The target is a Roadblock/LAMTOR2 domain-containing protein from a Candidatus Lokiarchaeota archaeon.

Target sequence (residues unprefixed): MAIESNYEAILEKLIDQTKIYGASLNTTDGLPIISVFKNHKTIEDAFISALSSAMTMQSEKVISEFGCGALHNCKIQGDDGQVLLWKVGKSKILLVLAPKSISQAILHLGIKNSIRSLEKVNM

Starting antibody Fv (heavy chain H: and light chain L:, each numbered sequentially): VH: EVQLVQSGAEVKKPGESLKISCQSSGYTFTQGYIGWVRQMPGKGLEWMGIIILAISDARYSPSFQGQVTISADKSISTAYLQWSSLKASDTAMYYCVRKIHRILGPSEIYWGQGTLVTVSS VL: AIQLTQSPSSLSASVGDRVTITCRASQGIHRRLAWYQQKPGKAPKLLIYDASSLESGVPSRFSGSGSGTDFTLTISSLQPEDFATYYCQQLFLLPYTFGGGTKVEIK

Modelled complex:
Amino acid sequence: MAIESNYEAILEKLIDQTKIYGASLNTTDGLPIISVFKNHKTIEDAFISALSSAMTMQSEKVISEFGCGALHNCKIQGDDGQVLLWKVGKSKILLVLAPKSISQAILHLGIKNSIRSLEKVNM
Amino acid sequence: EVQLVQSGAEVKKPGESLKISCQSSGYTFTQGYIGWVRQMPGKGLEWMGIIILAISDARYSPSFQGQVTISADKSISTAYLQWSSLKASDTAMYYCVRKIHRILGPSEIYWGQGTLVTVSS
Amino acid sequence: AIQLTQSPSSLSASVGDRVTITCRASQGIHRRLAWYQQKPGKAPKLLIYDASSLESGVPSRFSGSGSGTDFTLTISSLQPEDFATYYCQQLFLLPYTFGGGTKVEIK
């Protein structure tokens, strides 16, 4: 099975359906799996994975301290864009880079569908 | 236009300390990273490590871990490569490399002119 | 760390020749490979990024191909100014290792 082409196709579909700039699948311990971005992106996979892991780890500590259970997702809103981090199974993180203003309903549905598909690959 | 200007050539003796610099002219210094590449006389390129500017996090090649320190001073847009005790085997050309991470726009990778470090007794 | 093996380590060719340089990674790196040209006494110059994308201002006689583990830099018609050493670099996993280099000499 071509695992990388399955992941890549799922991320390409997410980009096509939602107007995001790109998406990246990474391990929770900070290793890149695959990234797909609309135009040529300049941030390297190893940096995306390192930042994803670091933010997920810190967010897990915060949400646990308030007794809200395990981290599900995290949204970081900047003035010129947003970054979303979503847990994929137990060992993976989906990072999404999106415009500052985007339909949250469409984005949320697209991400949930993508996670469902990503969890089916090689399982 | 972004330029990287490295500090001048150095002639040192074994056991001396050294800190060489790489100044970026870019306005948004905290985007991306600055890396260091060694080239020993007549040899190829060796990746030494980087500093991730936004979080001030340095990452090293295993061959250089504990051998050098990579740091940055954001207030003057400058990164550093530092030895606490030089060896003759540290004689080489040292390049800094700046990568600016942009989502939209061209790839922005810039190389410094190099700093020749000569370590001899 | 991901090892990159360049072949050949050196070659001699005539102006107008087609030159092919290969780079092989010890594990899959998708398309995260760059090619550089370095002339004596100068810093390396980026030619190709993402395996096959030509950097702005680089002559179209340079092309890159490959994905996964096997990559190729091609100079379709060698020119006198192409005398240099060429390096591949993987940009998938830290440390971002270089290949050993390929010295191209003009006959």
């Amino acid at each position: 099975m071509a695992i990388e082409s399955n992941y890549e196709a799922i991320l390409e579909k997410l980009i096509d359906q939602t107007k995001i700039y790109g998406a990246s699948l990474n391990t929770t311990d900070g290793l890149p799996i695959i990234s797909v971005f609309k135009n040529h992106k300049t941030i390297e996979d190893a940096f995306i994975s390192a930042l994803s892991s670091a933010m997920t780890m810190q967010s897990e500590k915060v949400i646990s301290e308030f007794g809200c259970g395990a981290l599900h997702n995290c949204k970081i809103q900047g003035d010129d864009g947003q970054v979303l981090l979503w847990k994929v199974g137990k060992s993976k993180i989906l990072l999404v880079l999106a415009p500052k203003s985007i339909s949250q309903a469409i984005l949320h549905l697209g991400i949930k569908n993508s996670i469902r598909s990503l969890e089916k690959v090689n399982m | 236009e972004v330029q990287l200007v490295q500090s001048g050539a150095e002639v040192k003796k074994p056991g001396e300390s050294l800190k060489i610099s790489c100044q970026s002219s870019g306005y948004t210094f905290t985007q991306g990273y600055i890396g260091w590449v060694r080239q020993m006389p007549g040899k190829g390129l060796e990746w030494m490590g980087i500093i991730i500017l936004a979080i001030s996090d340095a990452r090293y090649s295993p061959s250089f871990q504990g051998q050098v320190t990579i740091s940055a001073d954001k207030s003057i847009s400058t990164a550093y490569l530092q030895w606490s005790s030089l060896k003759a085997s540290d004689t080489a050309m040292y390049y800094c490399v700046r990568k600016i991470h942009r989502i939209l726009g061209p790839s922005e990778i810039y190389w410094g002119q190099g700093t020749l470090v000569t370590v001899s007794s | 760390a991901i090892q990159l093996t360049q072949s050949p380590s050196s070659l001699s060719a005539s102006v107008g020749d087609r030159v092919t340089i290969t780079c092989r990674a010890s594990q899959g790196i998708h398309r995260r490979l760059a090619w550089y040209q370095q002339k004596p006494g100068k810093a390396p110059k980026l030619l190709i990024y993402d395996a096959s994308s030509l950097e702005s201002g680089v002559p179209s006689r340079f092309s890159g191909s490959g994905s996964g583990t096997d990559f190729t830099l091609t100079i379709s018609s060698l020119q006198p100014e192409d005398f240099a050493t060429y390096y591949c670099q993987q940009l998938f996993l830290l440390p971002y290792t270089f290949g050993g280099g390929t010295k191209v000499e003009i006959k």

All structures and effects described here come from computed models of the interface, not from measurements.

## Trial 1: H:33, H:52, L:50 and L:93

The substitutions were arginine in place of H:Tyr33, glutamate in place of H:Ile52, valine in place of L:Asp50 and glutamine in place of L:Leu93. The original residues had, respectively, hydrogen-bonded to Glu44, packed against Phe47, hydrogen-bonded to His40 and rested on Pro32.

The result was a large predicted loss, and the variant could not be placed reliably on the target. Putting polar groups against Phe47 and Pro32 may have contributed, but no single cause was isolated.

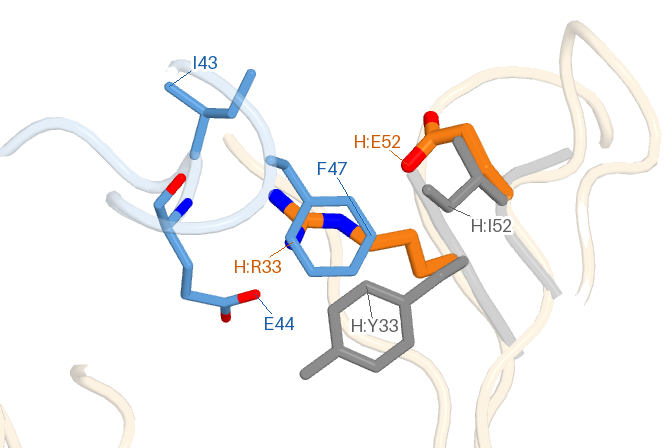
Arginine at H:33 and glutamate at H:52, overlaid on the parent pose near Ile43, Glu44 and Phe47, with old side chains gray, new ones orange and target residues blue. These views use one predicted model apiece and draw its polar contacts as dashes; the text counts only contacts that most of the models share.

## Trial 2: H:109

Threonine went in place of H:Ile109, a CDR-H3 residue with no persistent target contact.

Predicted affinity was higher, and the variant became the parent sequence. Threonine made no persistent contact either, so the contacts at this stage did not explain the gain.

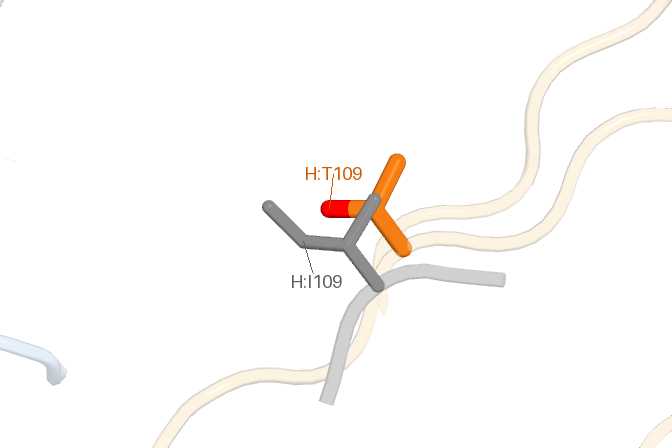
Threonine in place of H:Ile109, with no target residue near enough to draw.

## Trial 3: H:101 and H:106

CDR-H3 received phenylalanine in place of H:His101, which packed against Ile43 and Phe47, and glutamate in place of H:Pro106, which only grazed Lys41.

The pair was predicted to be advantageous and was kept. H:Phe101 lay against Phe47, while H:Glu106 packed along Lys41 and formed a salt bridge with it. Both aromatic packing and charge pairing could have helped.

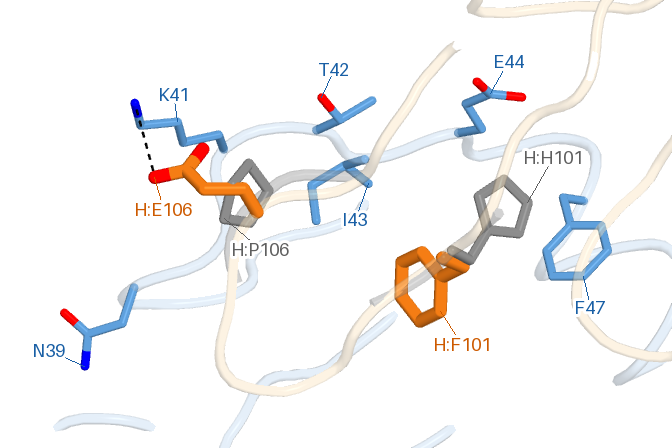
Phenylalanine at H:101 and glutamate at H:106, with target residues including Lys41, Ile43 and Phe47.

## Trial 4: H:32, H:103, L:92 and L:96

This trial put threonine in place of H:Gly32, glycine in place of H:Ile103, isoleucine in place of L:Phe92 and leucine in place of L:Tyr96. H:Gly32 had brushed Phe47, and H:Ile103 had packed against Tyr21 and Leu97. L:Phe92 had covered Pro32, Ile33 and Asp45, while L:Tyr96 had touched Ala46 and hydrogen-bonded to Glu44.

The predicted effect was strongly negative, and no dependable pose emerged. Losing hydrophobic bulk and a hydrogen-bonding hydroxyl together probably removed too much support.

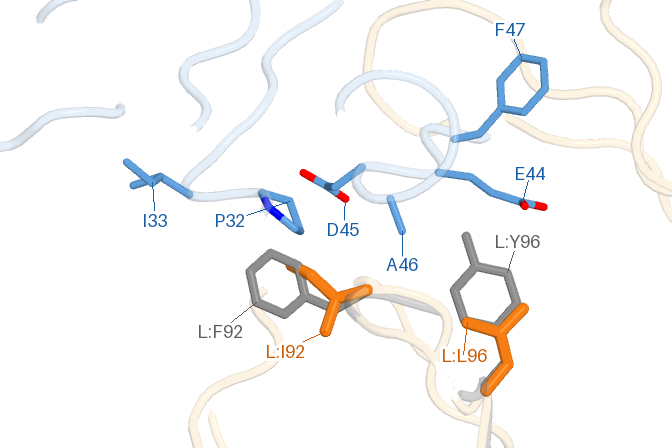
Isoleucine at L:92 and leucine at L:96, overlaid on the parent pose near Pro32, Glu44, Asp45 and Ala46.

## Trial 5: H:104

Isoleucine was tried in place of H:Leu104, which packed against Tyr21 on a target strand.

Predicted affinity was essentially unchanged, and the parent sequence stayed. Isoleucine left Tyr21 and only skimmed Asn39, suggesting that the leucine's packing contributed little.

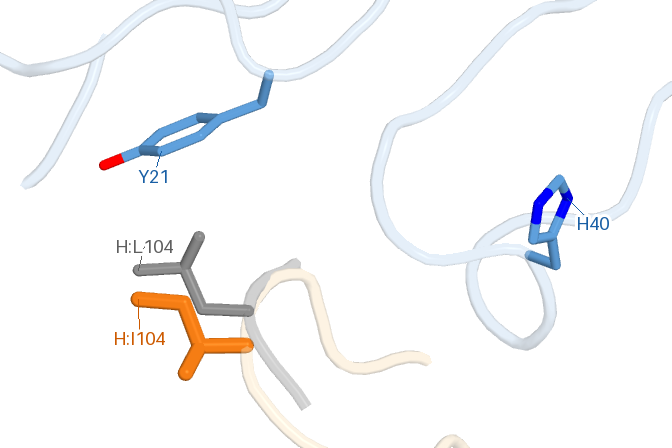
Isoleucine in place of H:Leu104, with Tyr21 and His40.

## Trial 6: H:33, H:52, H:105 and H:107

The variant carried phenylalanine in place of H:Tyr33, valine in place of H:Ile52, serine in place of H:Gly105 and tyrosine in place of H:Ser107. The first two original residues packed against Phe47, with the tyrosine also hydrogen-bonding to Glu44. H:Gly105 lightly touched Asn39, and H:Ser107 sat against Thr42.

This set was predicted to be severely damaging and left the binding geometry uncertain. Phenylalanine lacks the hydroxyl that engaged Glu44, and a ring at H:107 might have crowded Thr42, though neither was tested alone.

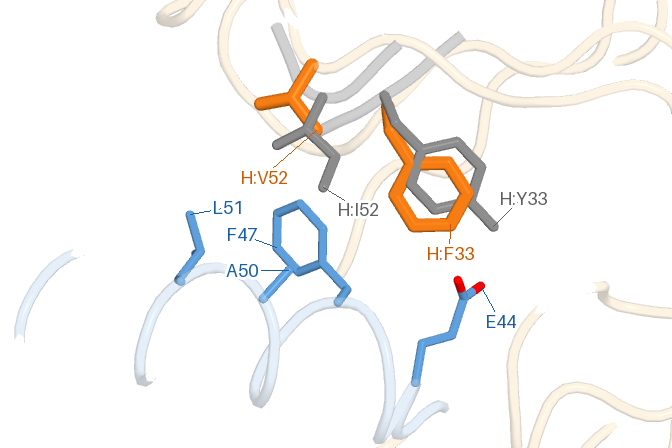
Valine at H:52 and phenylalanine at H:33, overlaid on the parent pose near Glu44, Phe47, Ala50 and Leu51.

## Trial 7: H:52, H:99, H:104 and H:107

Methionine went in place of H:Ile52, histidine in place of H:Lys99, arginine in place of H:Leu104 and histidine in place of H:Ser107. The old residues contacted Phe47, Glu44, Tyr21 and Thr42, respectively, the lysine through a salt bridge.

A large predicted loss followed, with no trustworthy model of the complex. Histidine is shorter than lysine and mostly uncharged, so a broken salt bridge to Glu44 was one plausible contributor.

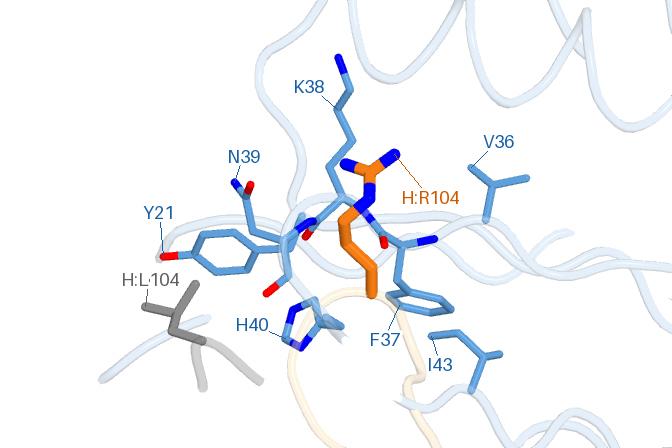
Arginine at H:104, overlaid on the parent pose near Tyr21, Phe37, Asn39 and His40.

## Trial 8: H:103, L:30, L:32 and L:94

The substitutions were valine in place of H:Ile103, glycine in place of L:His30, serine in place of L:Arg32 and isoleucine in place of L:Leu94. H:Ile103 had touched Tyr21 and Leu97, and L:Leu94 had touched Ala46. In CDR-L1, the histidine and arginine had hydrogen-bonded to the backbones of Ile33 and Ser35, respectively, and the arginine had also paired with Asp45.

Predicted affinity was lower. Both CDR-L1 positions lost steady contact, H:Val103 retained only Leu97, and L:Ile94 stayed on Ala46. The salt bridge from H:Glu106 to Lys41 also disappeared. The shortened side chains probably could no longer reach their partners.

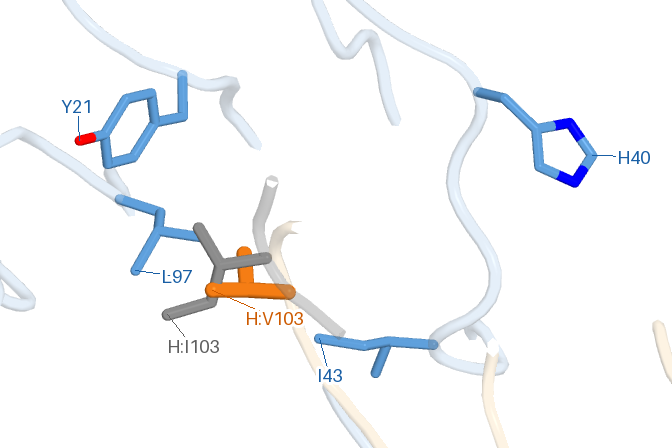
Valine in place of H:Ile103, with Tyr21, His40, Ile43 and Leu97.

## Trial 9: H:32, H:102, H:107 and L:96

Here histidine stood in place of H:Gly32, lysine in place of H:Arg102, arginine in place of H:Ser107 and leucine in place of L:Tyr96. The glycine had grazed Phe47, and H:Arg102 had held no steady contact. The serine had touched Thr42, and the tyrosine had hydrogen-bonded to Glu44.

The combination brought a steep predicted loss. H:His32 and H:Lys102 made no lasting contact, H:Arg107 lay against Thr42 and Glu44, and L:Leu96 packed on Phe47. The missing hydrogen bond from L:96 and the added bulk at H:107 were both possible causes.

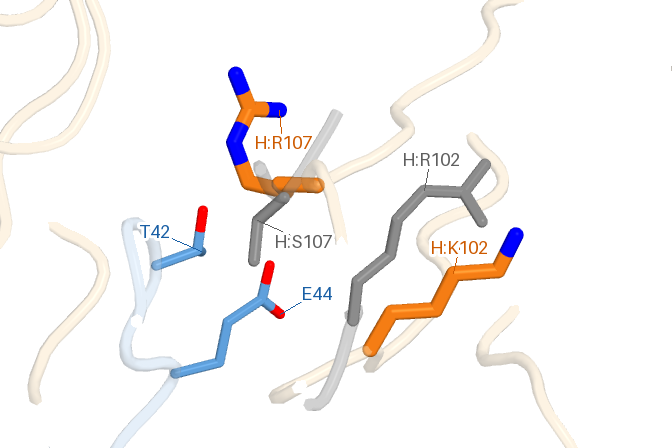
Arginine at H:107 and lysine at H:102, with Thr42 and Glu44.

## Trial 10: L:94

Phenylalanine was introduced in place of L:Leu94, a CDR-L3 residue resting on the helical Ala46.

This gave a predicted gain and a new parent sequence. The ring kept the Ala46 contact, and nearby L:Phe92 acquired a backbone-to-backbone hydrogen bond with Ala46. The broader side chain may have seated the loop better against the helix.

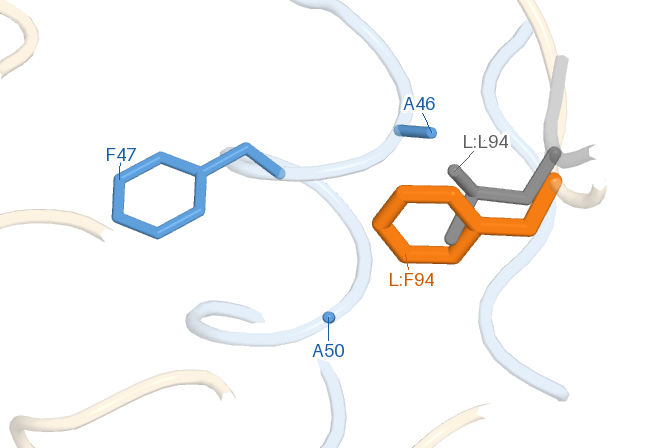
Phenylalanine in place of L:Leu94, with Ala46, Phe47 and Ala50.

## Trial 11: L:30

Tyrosine went in place of L:His30, which packed against Glu4 and Ile34 and hydrogen-bonded to the Ile33 backbone.

The substitution was predicted to be tolerated, without benefit, and was not adopted. Tyrosine reproduced all these contacts, so either polar ring appeared to suit the site.

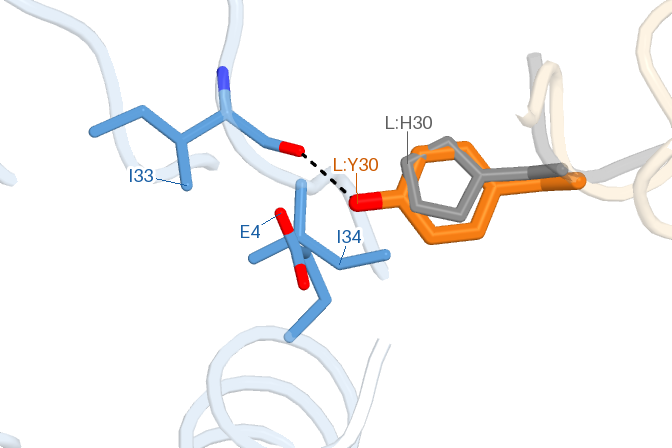
Tyrosine in place of L:His30, with Glu4, Ile33 and Ile34.

## Trial 12: H:52, H:104, L:30 and L:94

This variant had tyrosine in place of H:Ile52, glycine in place of H:Leu104, tyrosine in place of L:His30 and leucine in place of L:Phe94. The outgoing residues had packed against Phe47, Tyr21, the Glu4 and Ile34 pair, and Ala46, respectively.

The predicted effect was negative. H:Tyr52 touched Phe47 and Ala50, H:Gly104 made a backbone hydrogen bond to Asn39, and L:Tyr30 kept the histidine's contacts. However, H:Tyr33 left Phe47, and L:Phe92 lost its hydrogen bond with Ala46. Undoing the substitution from trial 10 likely explained part of the decline.

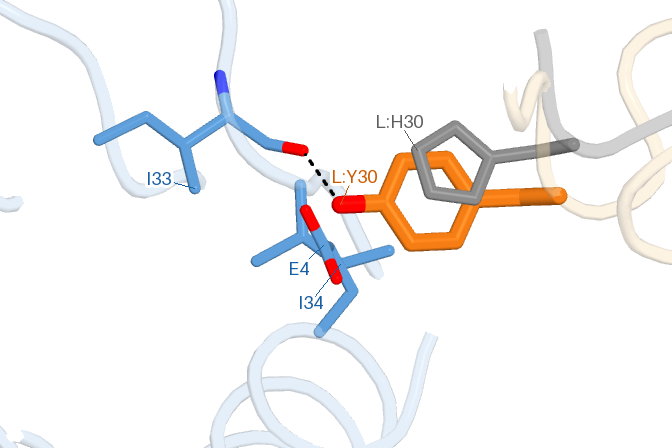
Tyrosine at L:30 in this variant, with Glu4, Ile33 and Ile34.

## Trial 13: H:105, L:30, L:49 and L:96

The substitutions were glutamate in place of H:Gly105, tyrosine in place of L:His30, tryptophan in place of L:Tyr49 and serine in place of L:Tyr96. The glycine had no steady partner, the histidine lay along Glu4, Ile33 and Ile34, the framework residue L:Tyr49 packed against Lys41, and L:Tyr96 hydrogen-bonded to Glu44.

Predicted affinity rose, and all four entered the parent sequence. H:Glu105 just reached Asn39, while L:Tyr30 and L:Trp49 kept their predecessors' partners. L:Ser96 preserved the hydrogen bond to Glu44, which leucine could not make, suggesting that the hydroxyl mattered more than the ring. Elsewhere, H:Phe101 shifted from Phe47 to Phe37, and H:Lys99 gained a hydrogen bond to the Thr42 backbone. No single substitution could be credited.

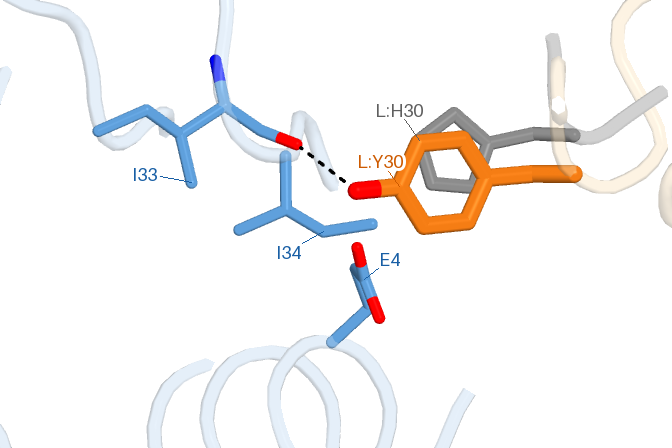
Tyrosine replacing histidine at L:30, shown with Glu4, Ile33 and Ile34.

## Trial 14: H:106

Aspartate was tried in place of H:Glu106, the salt-bridge partner of Lys41.

The predicted effect was neutral, so glutamate remained. The shorter aspartate made only glancing contact with Lys41, implying that this salt bridge was dispensable in this parent sequence.

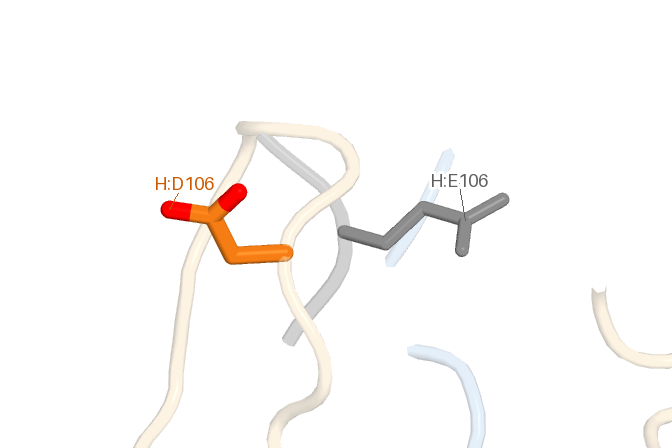
Aspartate in place of H:Glu106, with the parent overlaid on the new pose and no target residue near enough to draw.

## What the predictions favor

The best design came from trial 13 and also carried the substitutions from trials 2, 3 and 10. Its interface was modelled with confidence, and its predicted affinity was far higher than at the start.

Final sequence: VH: EVQLVQSGAEVKKPGESLKISCQSSGYTFTQGYIGWVRQMPGKGLEWMGIIILAISDARYSPSFQGQVTISADKSISTAYLQWSSLKASDTAMYYCVRKIFRILEESETYWGQGTLVTVSS VL: AIQLTQSPSSLSASVGDRVTITCRASQGIYRRLAWYQQKPGKAPKLLIWDASSLESGVPSRFSGSGSGTDFTLTISSLQPEDFATYYCQQLFLFPSTFGGGTKVEIK

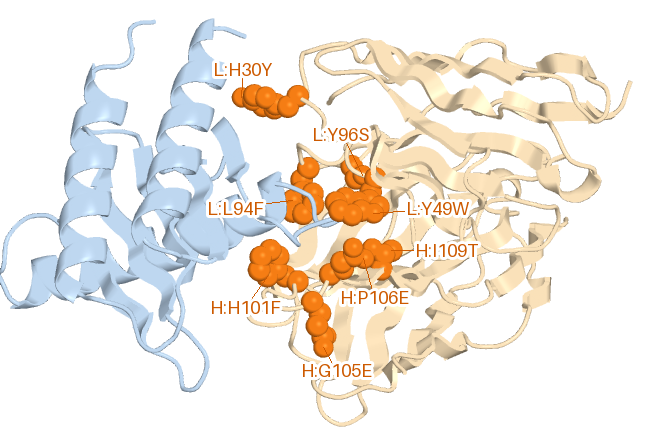
The final complex, with the target pale blue, the binder pale orange and side chains that differ from the start as orange spheres.

The predictions favored a binder that surrounded the target's Asn39 to Glu44 loop and the helix after it. Glu44 took a positive charge from H:Lys99 and hydroxyls from H:Tyr33 and L:Ser96, while Asp45 paired with L:Arg32. In the final model, H:Thr109 hydrogen-bonded to Thr42, and the small H:Ser107 fitted against the loop.

Hydrophobic side chains suited the flanks: H:Ile52 and L:Phe94 at Phe47, H:Phe101 at Phe37 and Leu97, H:Ile103 at Tyr21 and Leu97, and L:Phe92 at Pro32. Of these, only phenylalanine at L:94 was shown to help on its own. Histidine or tyrosine served at L:30, leucine or isoleucine at H:104, and either acidic residue at H:106.

The predictions argued against removing the polar partners of Glu44 and Asp45, shrinking H:103 or the CDR-L1 contact residues, and enlarging H:107, although each of these cautions rested on substitutions made in combination.